Design review of a minibinder against mitochondrial ribosomal protein S6-2

The target was mitochondrial ribosomal protein S6-2 from Plasmodiidae, and the sequence used may be a single domain of it. The site lay mainly on its β-strands, where aromatic and aliphatic side chains formed a hydrophobic surface bordered by charged residues.

Target sequence: MVLYESYIALNKHIKKDDVKNLMKNFHFIVNKYNGNIININDLGTFHFGRFYCITFYSNSKSIKDLNEFFHSNTFILRFLNVKMKYRSNFLVAPFSYINE

Starting design, a 66-residue minibinder: SQRELLAKLFSYYAEGSDEPHPNPEVSAILAELDKDANGEDGVISRERFESLAERFGAVLPEEFDQ

All structures and outcomes were computed rather than measured, and each change in binding reflects how a predictive model rated that variant's interface.

In the starting design, the binder's first helix set F10 among target Y7, I8, A9, F51, R78, F79 and L80. Its short strand paired with the target through backbone hydrogen bonds from I44 to target N81 and K83. On its third helix, R46 and E47 formed salt bridges with target E5 and K85, respectively. Every edit below was made in the binder, on the best design so far.

1. S11→K + E15→I + G42→M was expected to help binding. On the first helix, serine 11 had touched only target F51, whereas the longer lysine also lay against F46 and hydrogen-bonded to the backbone of L43. Isoleucine 15 extended the glutamate's contact with target F48 to F46 and H47. In the loop before the binder's strand, methionine 42 kept the backbone hydrogen bond to target N81 and added contact with N67. Elsewhere, binder Y12 reached target F46, and binder D34 formed a salt bridge with target R78. Better coverage of the aromatic patch may have contributed, although no edit was tested alone. All three were carried forward.

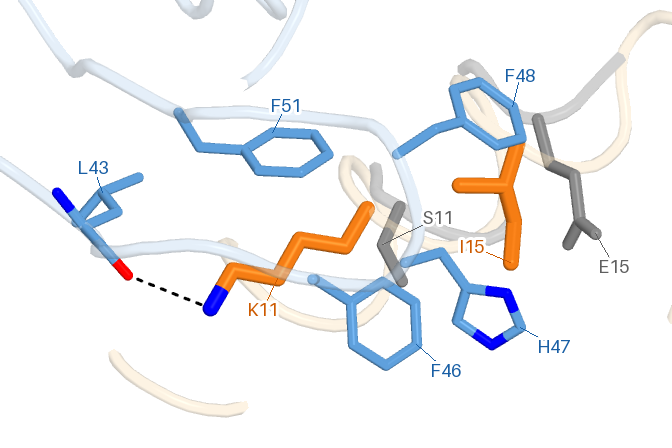
Binder edits S11→K + E15→I, with old side chains in gray, new ones in orange, and target L43, F46, H47, F48 and F51 in blue. These views use one predicted model apiece and draw its polar contacts as dashes; the discussion ignores those that don't recur across predictions.

2. K11→I + I15→E + S17→A + V26→I was expected to make little difference. Isoleucine 11 gave up the hydrogen bond to target L43 but touched F46, F48 and F51, while glutamate 15 retained only target F48. Alanine 17 settled against target R78, which the serine had just grazed, and position 26 stayed out of the interface. Gains and losses may have balanced, so neither K11 nor I15 appeared indispensable in this setting. Variant 1 remained the best design so far.

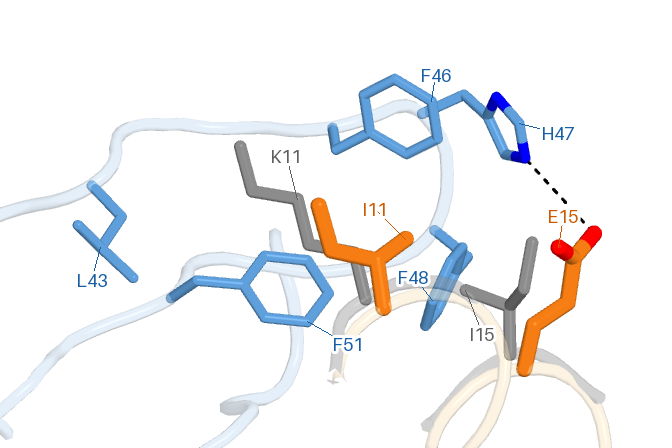
Binder edits K11→I + I15→E beside target L43, F46, H47, F48 and F51.

3. With R3→P + D18→R + A37→V + D41→G, the combination was expected to help. Aspartate 18 had made no lasting contact, but arginine reached from the first helix to target F48. Valine 37, on the second helix, rested on target L80, which alanine had scarcely reached. Glycine 41 made a backbone hydrogen bond to target N67, and neighbouring binder M42 gained target F79, perhaps because glycine let the loop adjust. Proline 3 lost the arginine's marginal contact with target N41. The benefit plausibly came from several small additions around the site. These edits were kept, making this the best design so far.

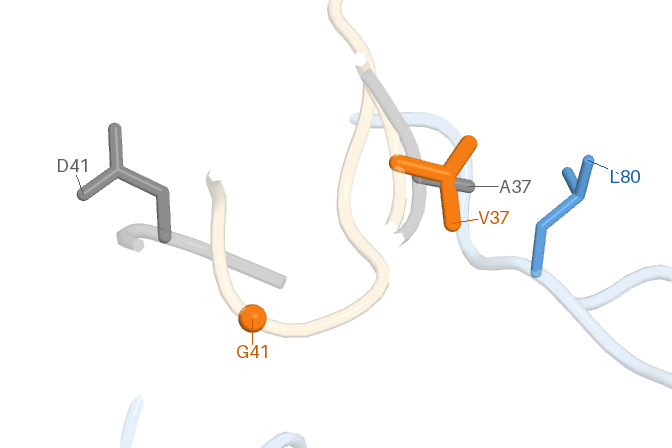
Binder edits D41→G + A37→V with target L80, the old binder laid onto the new pose.

4. F10→W + E19→N + V37→L + F49→G was expected to hurt badly. Tryptophan 10 kept the phenylalanine's partners and added target R78, and leucine 37 still met target L80. However, asparagine 19 lost the glutamate's hydrogen bond to target H47, and glycine 49 removed the third helix's ring from target Y7 and V82. Losing that ring while placing glycine in a helix was a plausible cause, though the tryptophan's bulk could also have mattered.

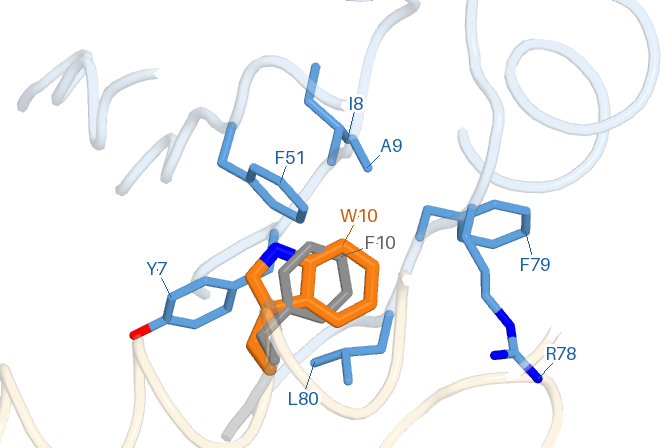
Binder edit F10→W among target Y7, I8, A9, F51, R78, F79 and L80.

5. For A7→L + I15→L + I44→Y, the expectation was that binding would be hurt severely. Leucine 7 touched target L43 as alanine had, but binder K11 lost both its packing and its hydrogen bond there. Leucine 15 held target F48 without reaching F46 or H47. On the strand, tyrosine 44 preserved the backbone pairing but touched target L80 instead of V82. All the new residues could make hydrophobic contacts, which suggested that their shape was the difficulty.

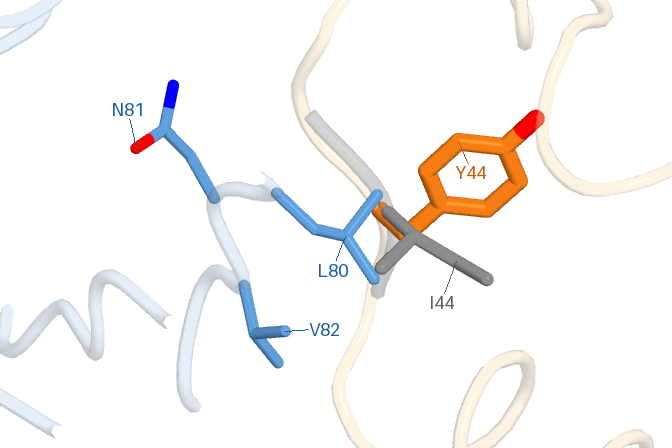
Binder edit I44→Y next to target L80, N81 and V82.

6. I15→E + R18→Q + M42→Q was expected to hurt. Glutamate 15 only brushed target F46 and H47, and neither it nor glutamine 18 held F48. Glutamine 42 reproduced the methionine's contacts with target N67, F79 and N81. The visible loss was therefore mostly at the target's aromatic patch, although a more polar side chain against target F79 may also have carried a cost.

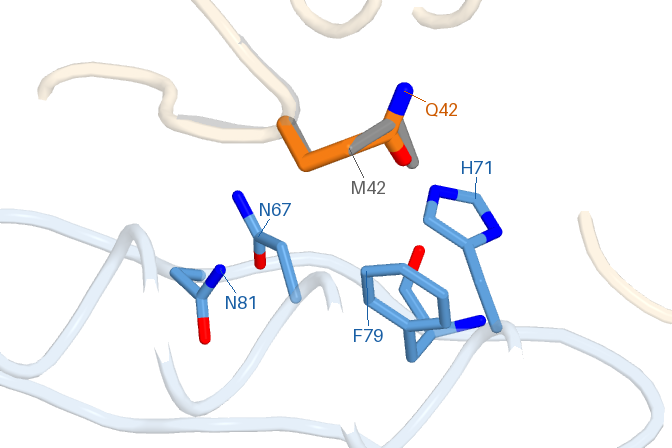
Binder edit M42→Q with target N67, H71, F79 and N81.

7. Together, F10→R + R18→F + M42→D were expected to hurt greatly. The binder could not be placed reliably, so no new contacts could be read. Binder F10 had occupied the hydrophobic centre of the site, M42 had lain against target F79, and R18 against target F48. Burying charge at the first two positions would probably be costly.

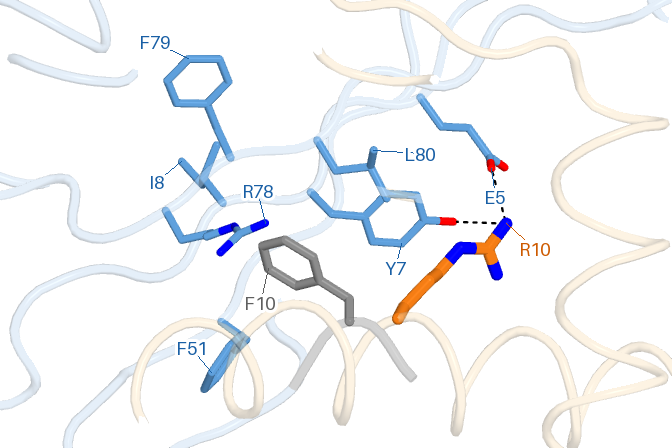
Binder edit F10→R with target E5, Y7, I8, F51, R78, F79 and L80.

8. Y12→T + Y13→R + I15→V + R46→L was expected to hurt by a wide margin, and the binding position became uncertain. Previously, binder Y12 and I15 had covered target F46, Y13 had lain on target R78 and L80, and R46 had paired with target E5. Leucine could not form that salt bridge, and arginine 13 would bring positive charge near target R78. Either might have contributed, as might the smaller side chains at 12 and 15.

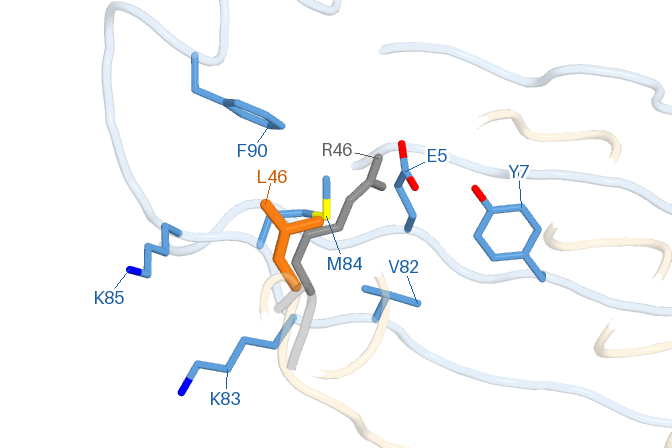
Binder edit R46→L with target E5, Y7, V82, K83, M84, K85 and F90.

9. The variant F10→L + Y13→F + M42→V was expected to hurt binding substantially. No dependable arrangement of the complex emerged. The edits removed the ring beside target Y7 and F51, the hydroxyl of the tyrosine lying on target R78, and the long side chain reaching target N67 and F79. Keeping these positions nonpolar was apparently insufficient, but the individual effects could not be separated.

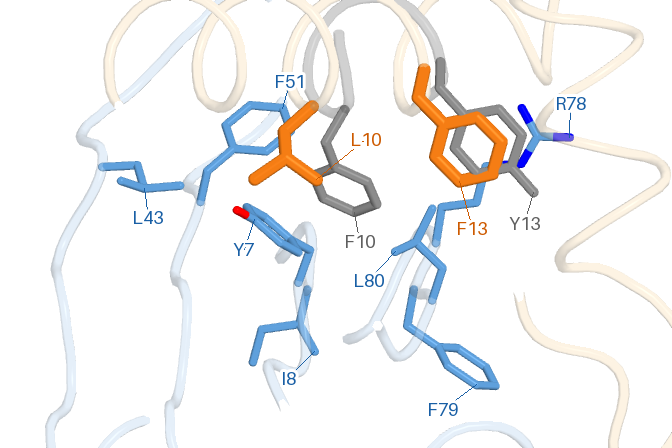
Binder edits F10→L + Y13→F laid onto the earlier design's pose, with target Y7, I8, L43, F51, R78, F79 and L80.

10. K11→I + S17→E + R18→D + M42→G was expected to hurt sharply. Glutamate 17 added a salt bridge to target R78, where serine had only packed, but the other edits all shed contacts. Isoleucine 11 lost target L43, aspartate 18 left target F48, and glycine 42 lost target N67 and F79 while keeping its backbone bonds to N81. Since isoleucine 11 had been tolerated in variant 2, the other edits seemed likelier causes.

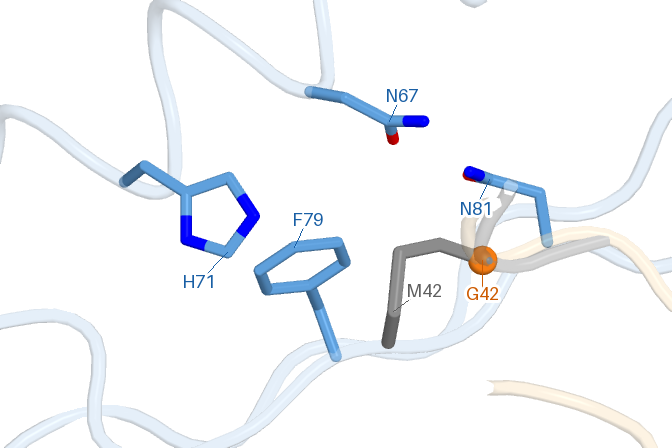
Binder edit M42→G near target N67, H71, F79 and N81.

11. In F10→L + V37→R + M42→V, the edits were expected to hurt a great deal, leaving the binder without a trustworthy placement. Arginine replaced the small nonpolar residue on target L80. The other two edits were shared with variant 9, so suspicion fell on that pair, without showing which member mattered more.

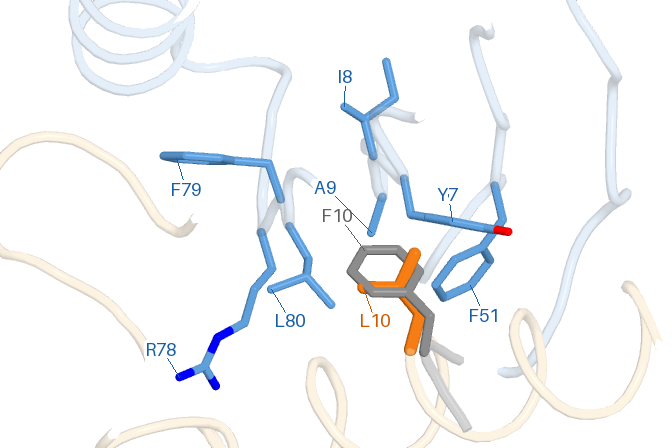
Binder edit F10→L among target Y7, I8, A9, F51, R78, F79 and L80.

12. Y13→R + A14→D + E19→N was expected to hurt heavily. The modelled complex was too uncertain to yield contacts. Binder A14 had sat against target F51 and R78, where aspartate might pair with the arginine but would also press a charge against an aromatic ring. Losing binder Y13's packing on target R78 and L80, or binder E19's hydrogen bond to target H47, could have added to the damage.

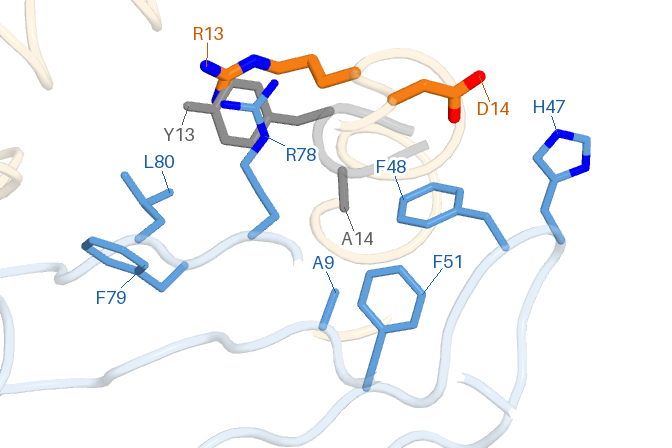
Binder edits Y13→R + A14→D with target A9, H47, F48, F51, R78, F79 and L80.

13. Combining R18→D + V37→R + M42→V + V43→E was expected to hurt markedly. Aspartate 18 hardly reached target F48. Arginine 37 still touched target L80 but came close to the like charge of R78. Valine 42 retained target F79 while losing N67 and the backbone hydrogen bonds to N81, which suggested that a β-branched residue disturbed the approach to the strand. Glutamate 43 lay more closely on target K83 than valine had, evidently without compensating.

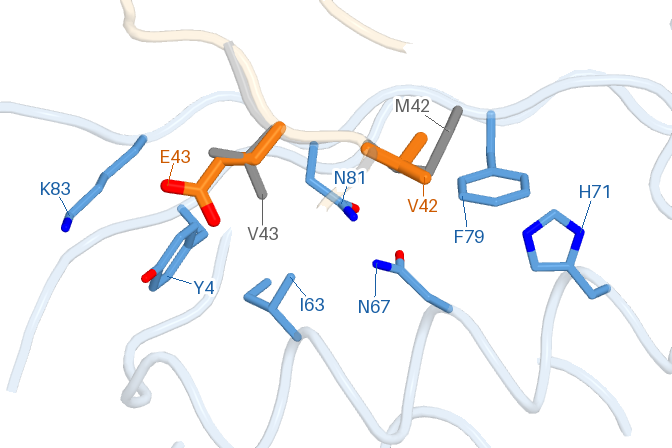
Binder edits M42→V + V43→E with target Y4, I63, N67, H71, F79, N81 and K83.

14. A7→L + Y12→L + E19→F was expected to hurt. Leucine 12 lost the tyrosine's contact with target F46, and phenylalanine 19 kept target F48 but not the hydrogen bond to H47. As in variant 5, leucine 7 stayed on target L43 while binder K11 came away from it, hinting that the two side chains competed for room.

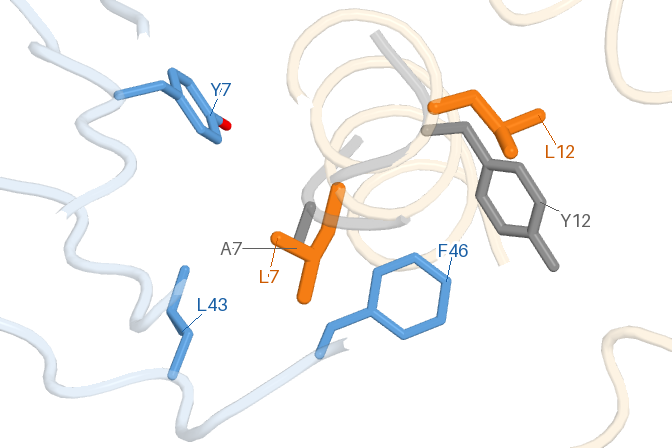
Binder edits A7→L + Y12→L beside target Y7, L43 and F46.

15. With I15→V + E19→M + L33→K + E47→L, binding was expected to be hurt severely, and the binder's position could not be established. The replaced residues had touched the target at F46 to F48, L80 and K85. Lysine 33 would put a charge against target L80, and methionine 19 was a poor substitute as a hydrogen-bond partner for target H47. Without a reliable structure, both explanations remained conjecture.

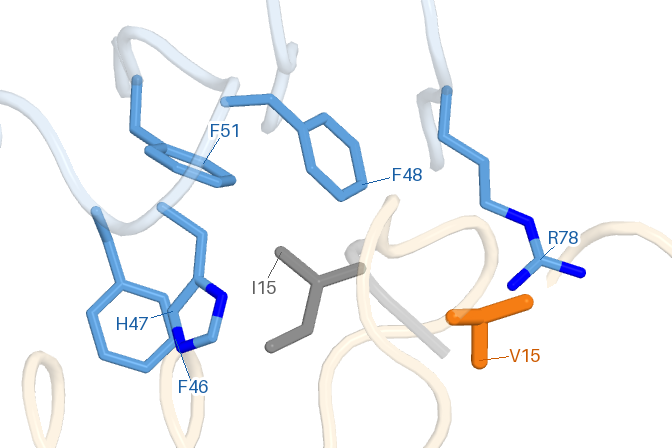
Binder edit I15→V laid onto the earlier design's pose, with target F46, H47, F48, F51 and R78.

16. F10→I + I15→E + S17→V + M42→V was expected to hurt greatly, with no credible binding geometry. The edits altered the hydrophobic centre, the cover over target F46 to F48, the contact with target R78 and the loop beside target N81 all at once. The β-branched residues at 10 and 17 might also have weakened the first helix.

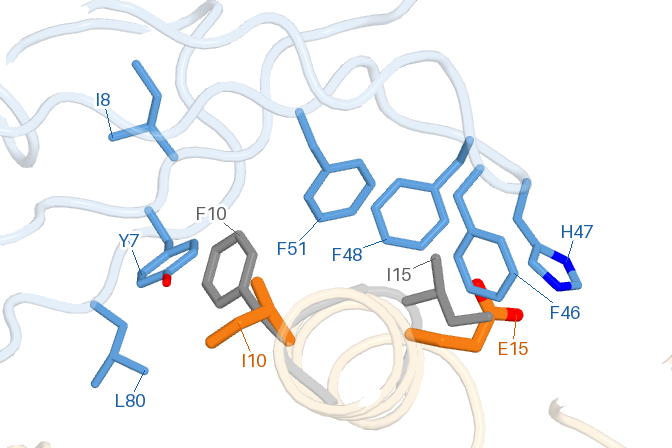
Binder edits F10→I + I15→E with target Y7, I8, F46, H47, F48, F51 and L80.

17. The set A7→F + F10→V + Y12→F + R46→N was expected to hurt. Valine 10 reached only target Y7 and F51, phenylalanine 12 lost target F46, and asparagine 46 lost the salt bridge to target E5 while keeping the backbone bond to K83. With phenylalanine 7 on target L43, binder K11 again lost its hold there. The complex persisted without a ring at position 10, so the earlier severe outcomes could not simply be assigned to its absence. The contacts did not explain this milder penalty.

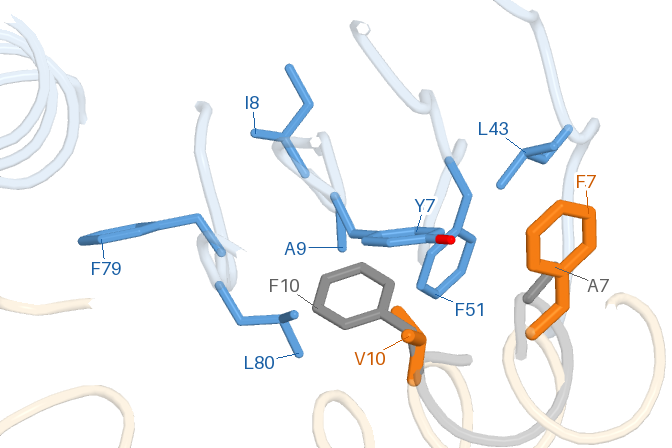
Binder edits F10→V + A7→F with target Y7, I8, A9, L43, F51, F79 and L80.

18. D34→P + I44→V + E47→D was expected to hurt binding. Proline 34 traded the salt bridge with target R78 for contact with L80. Binder L33 and V37 both left target L80, and binder G41 lost its bond to target N67, consistent with proline distorting the second helix. Valine 44 kept the strand pairing and target V82 while adding L80, and aspartate 47 made a salt bridge to target K85, which the glutamate had only touched. Proline was thus the likeliest cause, though it was not isolated.

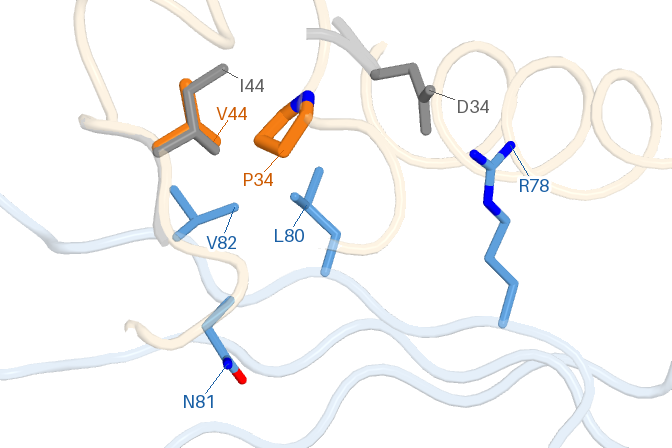
Binder edits I44→V + D34→P with target R78, L80, N81 and V82.

The best design overall was variant 3, carrying R3→P + S11→K + E15→I + D18→R + A37→V + D41→G + G42→M. It was predicted to bind far better than the starting design, and its interface was modelled with confidence.

Final sequence: SQPELLAKLFKYYAIGSREPHPNPEVSAILAELDKDVNGEGMVISRERFESLAERFGAVLPEEFDQ

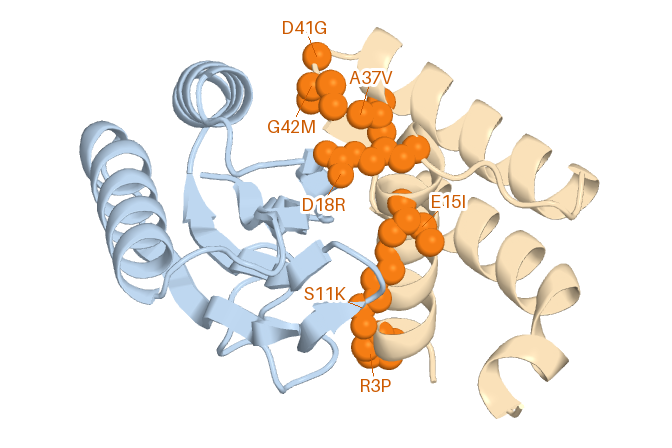
The whole final complex, with the target in pale blue, the binder in pale orange and side chains that differ from the start as orange spheres.

The predictions favored a binder that covered the target's hydrophobic surface and paired with its strand, though every preference was inferred from combined edits. On the binder's first helix, they favored phenylalanine at 10 in the centre of the site, small residues at 7 and 14, and tyrosine at 13 against target R78 and L80. Binder K11, Y12, I15, R18 and E19 covered target L43 and F46 to F48 with long or nonpolar side chains and hydrogen bonds, with some latitude at 11 and 15. On the second helix, aliphatic residues at 33 and 37 suited target L80, and aspartate at 34 suited target R78.

Further along the binder, the predictions favored glycine at 41, methionine at 42 against target N67 and F79, and isoleucine at 44 with its backbone paired to target N81 and K83. Arginine at 46 matched target E5, and phenylalanine at 49 covered target Y7 and V82. They disfavored combinations that replaced binder F10 or M42, enlarged 7 or 44, removed the ring at 49, put proline at 34, placed charge against the hydrophobic surface, or brought positive charge near target R78.